Designing a minibinder against a Knr4/Smi1-like protein

The target is a Knr4/Smi1-like domain-containing protein from Exiguobacterium.

Target sequence: MEHQIGLPGITEERLQEVETELGFSLPSELRTYFKKENKFEAGEWQFHPIKDEQYIKRTWEDVVHVNSTDAEDYPDGFFRIAADGSGDELGYLLPDTETIVLWDHEEQELFPVAPTLVVFLEQEQQLLESAMQAEDFLQTVIETGTVYGLSKLKQSG

Starting binder sequence: SKILKRTLSEFRSRRKDIPKAAYKEFAEKYGFEGAAEPLPEDLGKELLKMLKEAIMKGAKETLEEVLEEEAEEAKKQ

A model of the two together, with the target as the first chain:
Amino acid sequence: MEHQIGLPGITEERLQEVETELGFSLPSELRTYFKKENKFEAGEWQFHPIKDEQYIKRTWEDVVHVNSTDAEDYPDGFFRIAADGSGDELGYLLPDTETIVLWDHEEQELFPVAPTLVVFLEQEQQLLESAMQAEDFLQTVIETGTVYGLSKLKQSG
Amino acid sequence: SKILKRTLSEFRSRRKDIPKAAYKEFAEKYGFEGAAEPLPEDLGKELLKMLKEAIMKGAKETLEEVLEEEAEEAKKQ
Repeated sequence: MEHQIGLPGITEERLQEVETELGFSLPSELRTYFKKENKFEAGEWQFHPIKDEQYIKRTWEDVVHVNSTDAEDYPDGFFRIAADGSGDELGYLLPDTETIVLWDHEEQELFPVAPTLVVFLEQEQQLLESAMQAEDFLQTVIETGTVYGLSKLKQSG
Repeated sequence: SKILKRTLSEFRSRRKDIPKAAYKEFAEKYGFEGAAEPLPEDLGKELLKMLKEAIMKGAKETLEEVLEEEAEEAKKQ
């Protein structure tokens, strides 16, 4: 199923301009995804876009802007590529351009979550499927009257 | 039903926190730190298993909490 909110992929020329602004080459997997689609999502993660003048209202908080603003609040070398709306960030800890790390804003720490971006995206798809299965389970238990079973569990503790 | 709607709403609101707790537990258990080294493939499979189990456990816990709250509210009426 295609993303319905994505923007056109980014040209090689535009990516090279962004790399000049950042001062380093983008991780190769990330470049591949930007060439397919700008401003994409995976589960709760909203990826920071490449600024695109044709879609400036949707791309003005771009990957260059995000990593320039409040950079001092994050560990040195942390390149932020996505946010989940909670204050947590996903990204790379440069010069490593393969392992995906998560910034826990509450504990102020980084930890690895996937060996590559593509594996992370596969994990997010699997988690979405698991959440749908869990919702189906909840619907079944509640609608078939297994409330008797849950009441029984509550009594026995 | 009221219980179904309430339970789904609560589970969906917690859904983004559940994987974070599992990732953190995994990192502490296996001693992984930031991005200096690739994550071994076998541990990646174990991580995914932990994530899936956490999602289902979170759903079950959410239902139990909603049922307790509904029972307490019924006593006040």

All structures and effects on binding described here come from a model's calculations, and none has been measured.

What happens with K16->Y/K20->R in the binder's first helix? The variant is predicted to be neutral, so the starting design remains the baseline. Y16 rests against target E44, which the lysine only grazed. R20 keeps the salt bridge to target D88, trades D104 for D84, and lies against W45 and L102. Either positive side chain seems to suit this acidic patch.

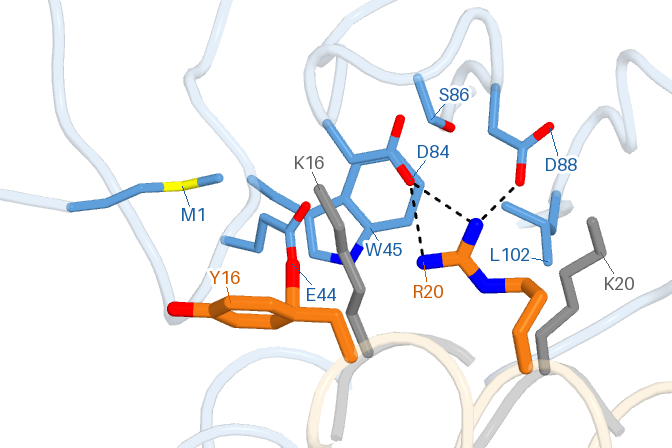
K16->Y/K20->R near target E44, W45, D84, D88 and L102, with old side chains in gray, new ones in orange and target residues in blue. Each close-up shows one of several predicted models, with close polar atoms joined by dashes; the discussion ignores those that don't recur across predictions.

How does I3->F/R15->S/P38->T fare? No real change in binding is predicted, and the baseline stands. In helix 1, F3 covers target I142 as isoleucine did, while the short S15 gives up target A131. Position 38, in helix 2, stays at the fringe near target T99.

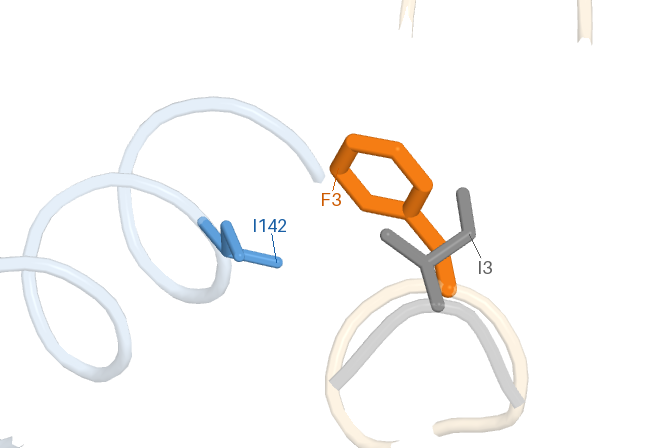
I3->F beside target I142.

Now take L8->I in helix 1, with L51->I/K60->E in helix 3: does binding shift? The variant is computed to be unfavorable and is set aside. I8 still meets target E135 and L138, I51 meets L127, and E60 meets F137. With the same partners throughout, the contacts do not explain the loss.

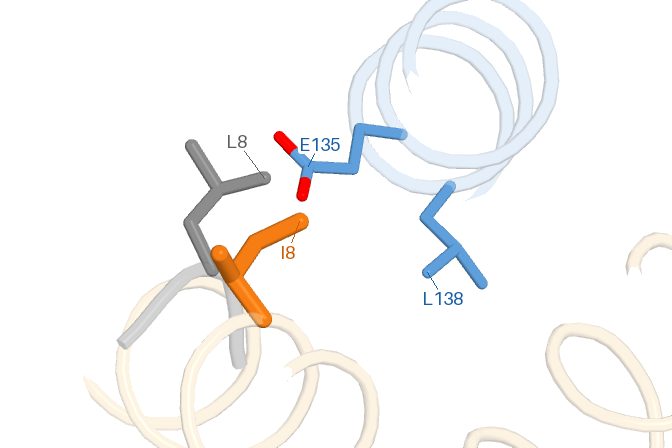
L8->I beside target E135 and L138.

What about K16->P/K24->R/L67->A? This variant is predicted to be strongly deleterious, and the model cannot place it reliably on the target. In the baseline, binder K24 pairs with target E109 and lies on F111, while L67 touches target L150. Proline may disrupt helix 1, and alanine offers less nonpolar surface in helix 3, but the effects cannot be separated.

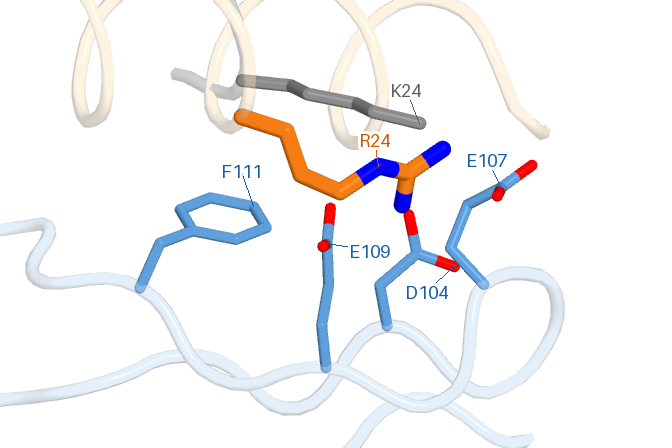
K24->R overlaid on the baseline's pose, near target D104, E107, E109 and F111.

What do M56->Y/A59->V do in helix 3? Together they are predicted to diminish binding sharply. Methionine reached target A134 and F137, whereas Y56 keeps only A134. V59 still meets target L138, but the binder's I3, F11 and K60 lose their hold on target I142, L138 and F137, respectively. The added bulk may be pushing the helices out of their close fit.

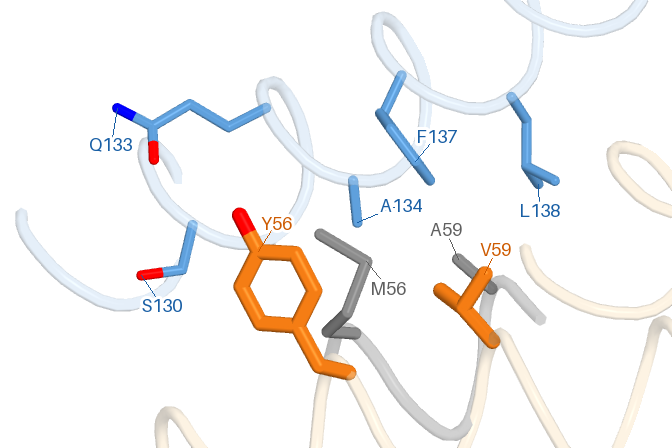
M56->Y/A59->V near target A134, F137 and L138.

And E33->L/P38->W/I55->W? The result is far inferior by the score, with no dependable bound structure. Positions 33 and 38 of helix 2 had little or no contact, but I55 of helix 3 sat against target L127, S130 and A131. Crowding by tryptophan there is a plausible cause, though it is not tested alone.

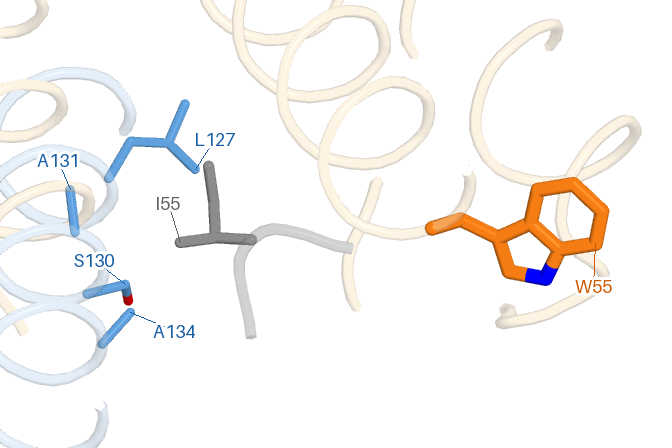
I55->W overlaid on the baseline's pose, near target L127, S130, A131 and A134.

Where does A36->P/E37->N, in helix 2, leave us? It is predicted to be neutral and is not kept. Neither original residue had a lasting contact. P36 now nestles against target L93, T99, V101 and P112, and N37 forms a hydrogen bond involving the backbone with target T99. Extra contacts need not improve a prediction.

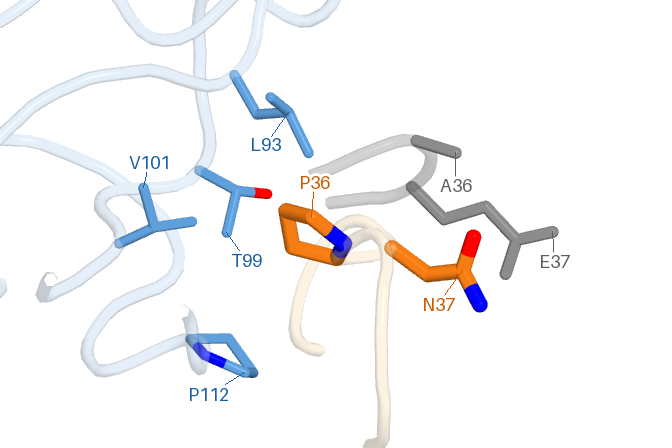
A36->P/E37->N near target L93, T99, V101 and P112, with the old binder overlaid on the new pose.

How does L8->Y/A36->V/K52->S compare? It is about level with the baseline by the score. Y8 retains leucine's contacts with target E135 and L138 and adds a hydrogen bond to the E135 backbone. V36 stays clear of the target. In helix 3, S52 hydrogen bonds to target Q126, as lysine did, and also to S130. Binder R12 and L67 lose some packing, which may offset the gains.

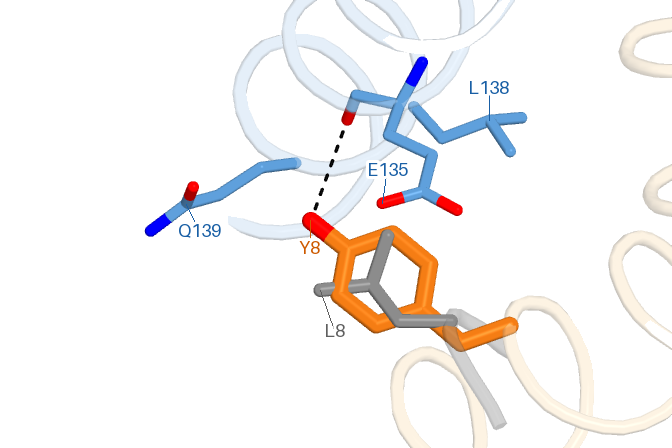
L8->Y beside target E135, L138 and Q139.

Suppose we make K20->E/M56->R? This is computed to be highly unfavorable, and no trustworthy complex emerges. K20 paired with target D88 and D104, so glutamate would face like charges. R56 would bring a charge to target A134 and F137, where methionine made nonpolar contact. Either could account for the result.

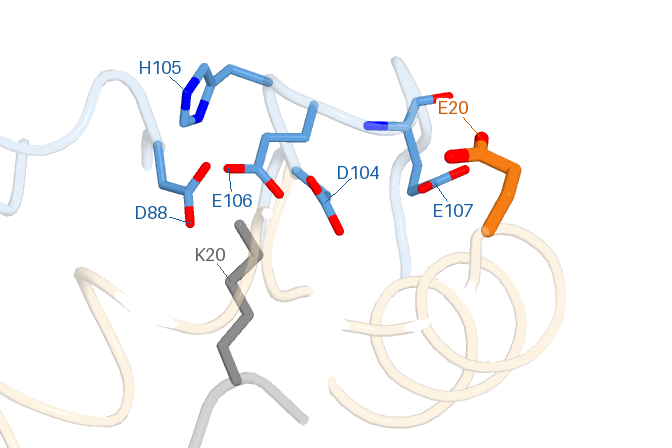
K20->E overlaid on the baseline's pose, near target D88, D104, E106 and E107.

What comes of T7->L/L8->I/R15->L, all in helix 1? Predicted binding is essentially unchanged, and the baseline stays. L7 adds target I142 to threonine's contact with L138, but binder I3 and L63 lose I142, so the contact is only redistributed. I8 keeps target E135 and L138, and L15 keeps A131.

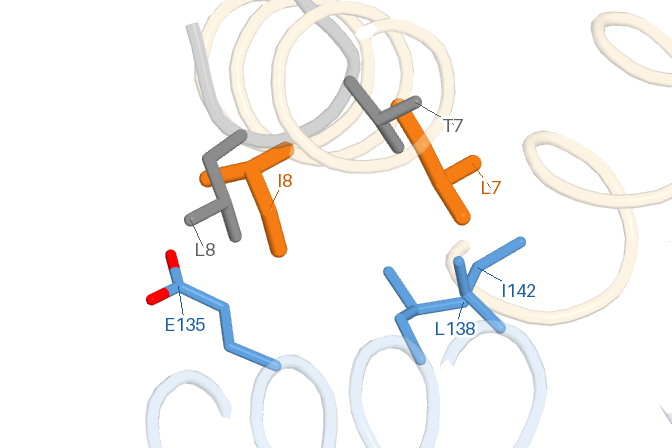
T7->L/L8->I beside target E135, L138 and I142.

Does M56->I/E68->G make a difference? The pair is predicted to be neutral and is not adopted. I56 preserves methionine's contacts with target A134 and F137, and position 68 is off the interface either way. Set beside the tyrosine and arginine variants, this suggests that position 56 suits a medium-sized nonpolar side chain.

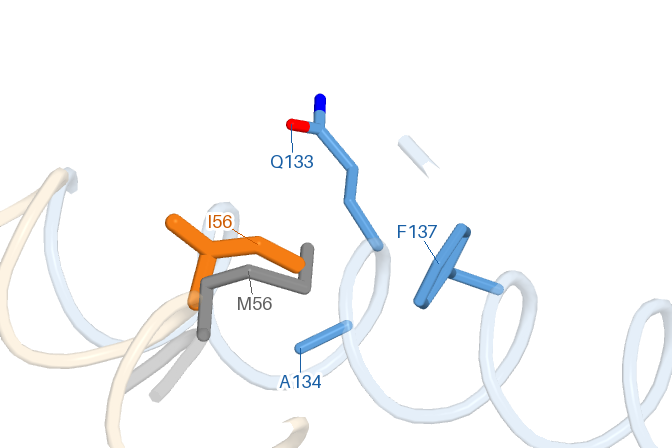
M56->I beside target Q133, A134 and F137.

What happens with L8->I/A27->K in helix 1? The variant is predicted to boost binding and becomes the baseline. I8 has the same partners as leucine. Alanine 27 made no stable contact, whereas K27 forms salt bridges with target D104 and E109 and lays its carbon chain on F111. Binder K20 meanwhile exchanges its bridge to D104 for a hydrogen bond to target S86. Since earlier variants containing I8 brought no gain, K27 is the likelier source, although it is not isolated.

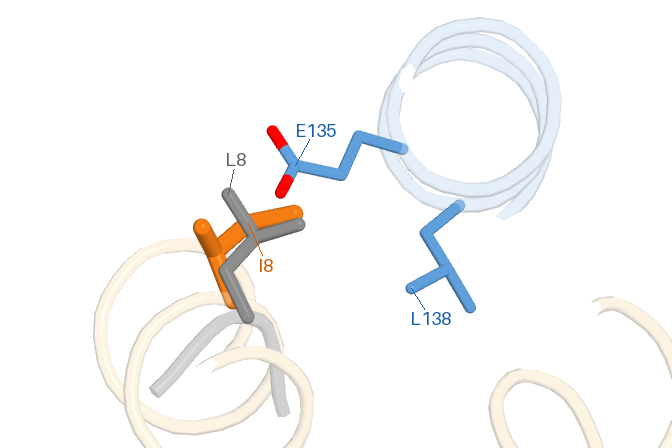
L8->I beside target E135 and L138.

How about F32->Y/A36->M in helix 2? This is predicted to be deleterious, so the baseline holds. Y32 stays on target P112, and M36, like alanine, only brushes target L93, now along with D96. Binder Y23 loses target L102 and binder L39 loses P112. The larger side chains may shift the packing, but the contacts give no clear cause.

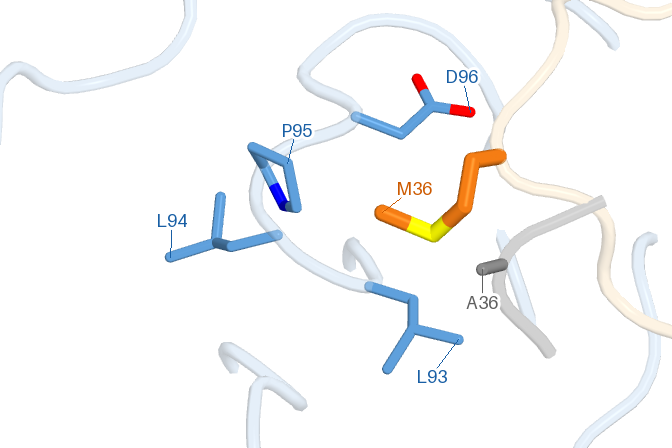
A36->M near target L93, P95 and D96.

What follows from P40->A/L43->G, at the end of helix 2 and in the adjoining loop? The change is computed to be favorable, and both substitutions enter the baseline. Neither old residue held the target, and A40 and G43 only skim target P115 and V119. Elsewhere, binder K20 regains its bridge to target D104, and K24 settles on F111. A more flexible connection may let the helices seat better, an indirect effect that these contacts cannot establish.

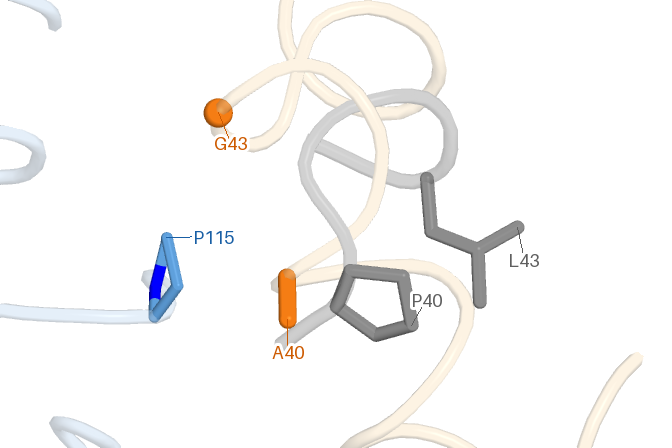
P40->A/L43->G near target P115, with the old binder overlaid on the new pose.

Is anything altered by G44->V/K60->R? The variant is inferior by the score and is dropped. Glycine in the binder's loop grazed target Q123, whereas V44 presses on P115. R60 keeps lysine's contact with target F137. Farther away, binder K27 loses the backbone hydrogen bond to target L110 and the packing on F111 and P112 that it has in the baseline. Perhaps a stiffer loop repositions helix 1.

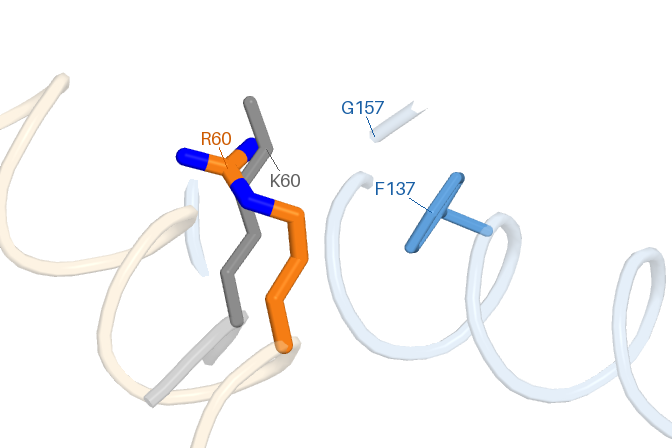
K60->R near target F137 and G157.

What do L4->M/R15->F do in helix 1? They are predicted to be neutral, leaving the baseline in place. M4 keeps target Q139 and I142 and also reaches E143. F15 lies on target L127 and A131 but cannot form the salt bridge that R15 makes with E135 in this baseline. Added packing may balance the lost charge pair.

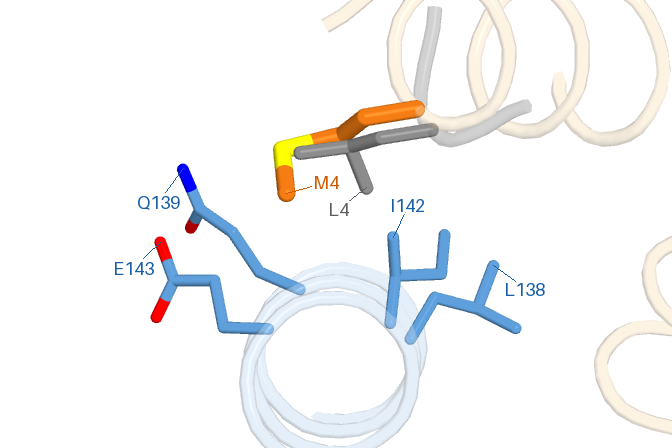
L4->M beside target L138, Q139, I142 and E143.

And if we make I3->L/K27->M/L48->F? Binding is predicted to diminish, and the variant is not kept. L3 still meets target I142, and F48, in helix 3, still meets Q123 and Q126, though binder K52 loses Q126. M27 retains the packing on target F111 and P112 but forfeits the salt bridge to E109 and the hydrogen bond to L110. The missing amino group is a reasonable suspect.

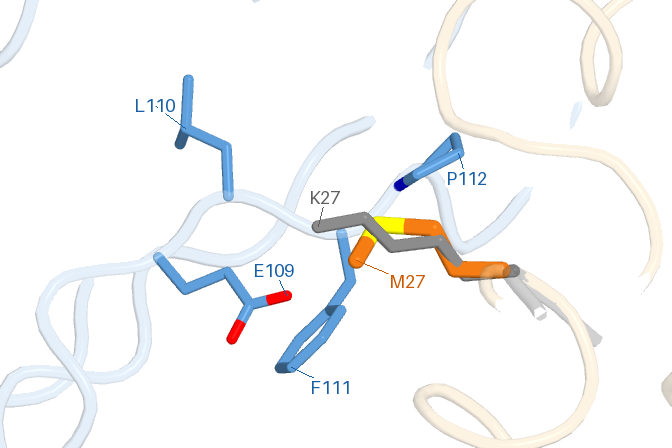
K27->M beside target E109, L110, F111 and P112.

How does R15->H/K27->I turn out? It is computed to be unfavorable, and the baseline is retained. H15 gives up the bridge to target E135 and hardly reaches A131. I27 packs against target F111 and P112 without lysine's polar contacts. Other variants lose R15 at no net cost, so the evidence points more toward position 27, where nonpolar contact alone seems insufficient.

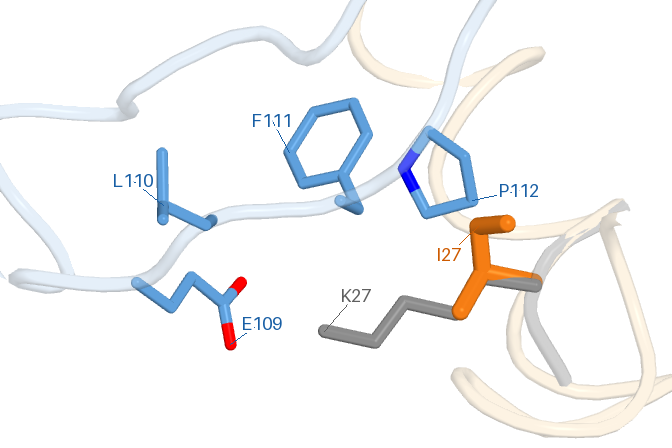
K27->I beside target E109, L110, F111 and P112.

What about R15->L/P19->K in helix 1, with D42->N in the loop? The variant is predicted to be beneficial and becomes the baseline. L15 keeps target A131 while losing the bridge to E135. Proline 19 touched target L127, whereas K19 forms a salt bridge with E124, and binder L48 and I55 now cover L127. Binder K16 also pairs with target D88, and position 42 remains out of contact. The new charge pairs may explain the gain, and removing a proline could steady the helix, but no substitution can be credited alone.

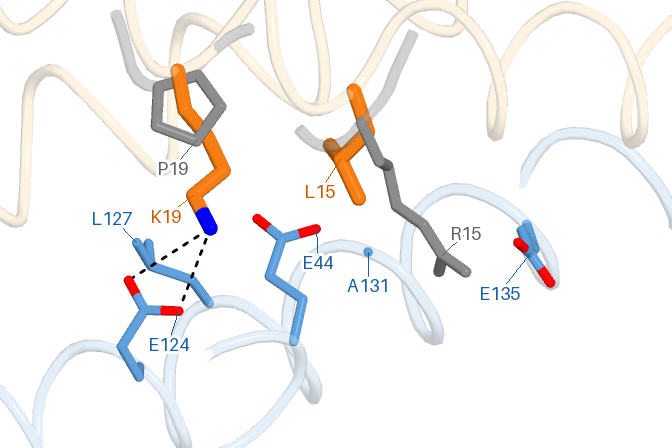
R15->L/P19->K near target E124, L127, A131 and E135.

This is the best design of the series, far superior to the start by the score, with a confidently modelled interface. It carries L8->I/R15->L/P19->K/A27->K/P40->A/D42->N/L43->G.

Final binder sequence: SKILKRTISEFRSRLKDIKKAAYKEFKEKYGFEGAAEPLAENGGKELLKMLKEAIMKGAKETLEEVLEEEAEEAKKQ

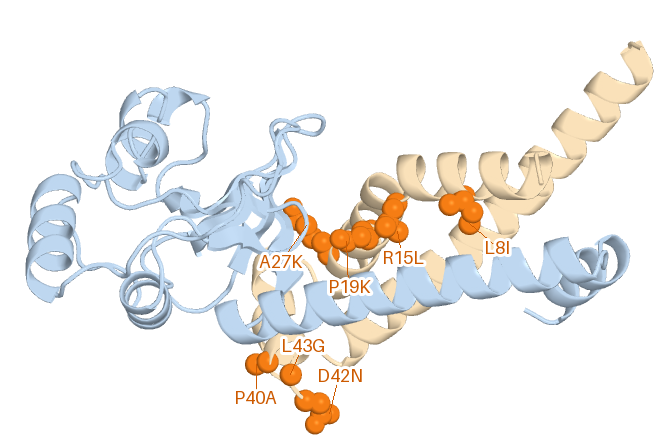
The whole final complex, with the target in pale blue, the binder in pale orange and side chains that differ from the start as orange spheres.

So what does this target want from a binder? Along its helical face, from L127 to I142, the predictions favor close, largely nonpolar packing from binder positions 3, 4, 7, 8, 11 and 15 in helix 1 and 48, 51, 55, 56, 59 and 63 in helix 3. Helix 1 accepts several alternatives, including aromatic rings. Helix 3 appears stricter, favoring isoleucine at 55, methionine or isoleucine at 56, and alanine at 59. On the target's strands, binder Y23, F32 and L39 supply further packing around F111, P112 and V113.

The predictions also favor positive side chains facing the target's acidic residues. Binder K16 and K20 serve the patch formed by D84, D88 and D104, while R12 pairs with target E135, K19 with E124, and K24 with E107. Lysine suits position 27 particularly well, apparently because it can both pair with target E109 and lie across F111 and P112. In the connection between helices 2 and 3, the favored designs have alanine at 40 and glycine at 43 and 44.

Judging from variants that each combine several substitutions, the things to avoid are a negative charge at binder position 20, an uncharged side chain at 27, proline at 16, and extra bulk or charge at 55, 56 and 59.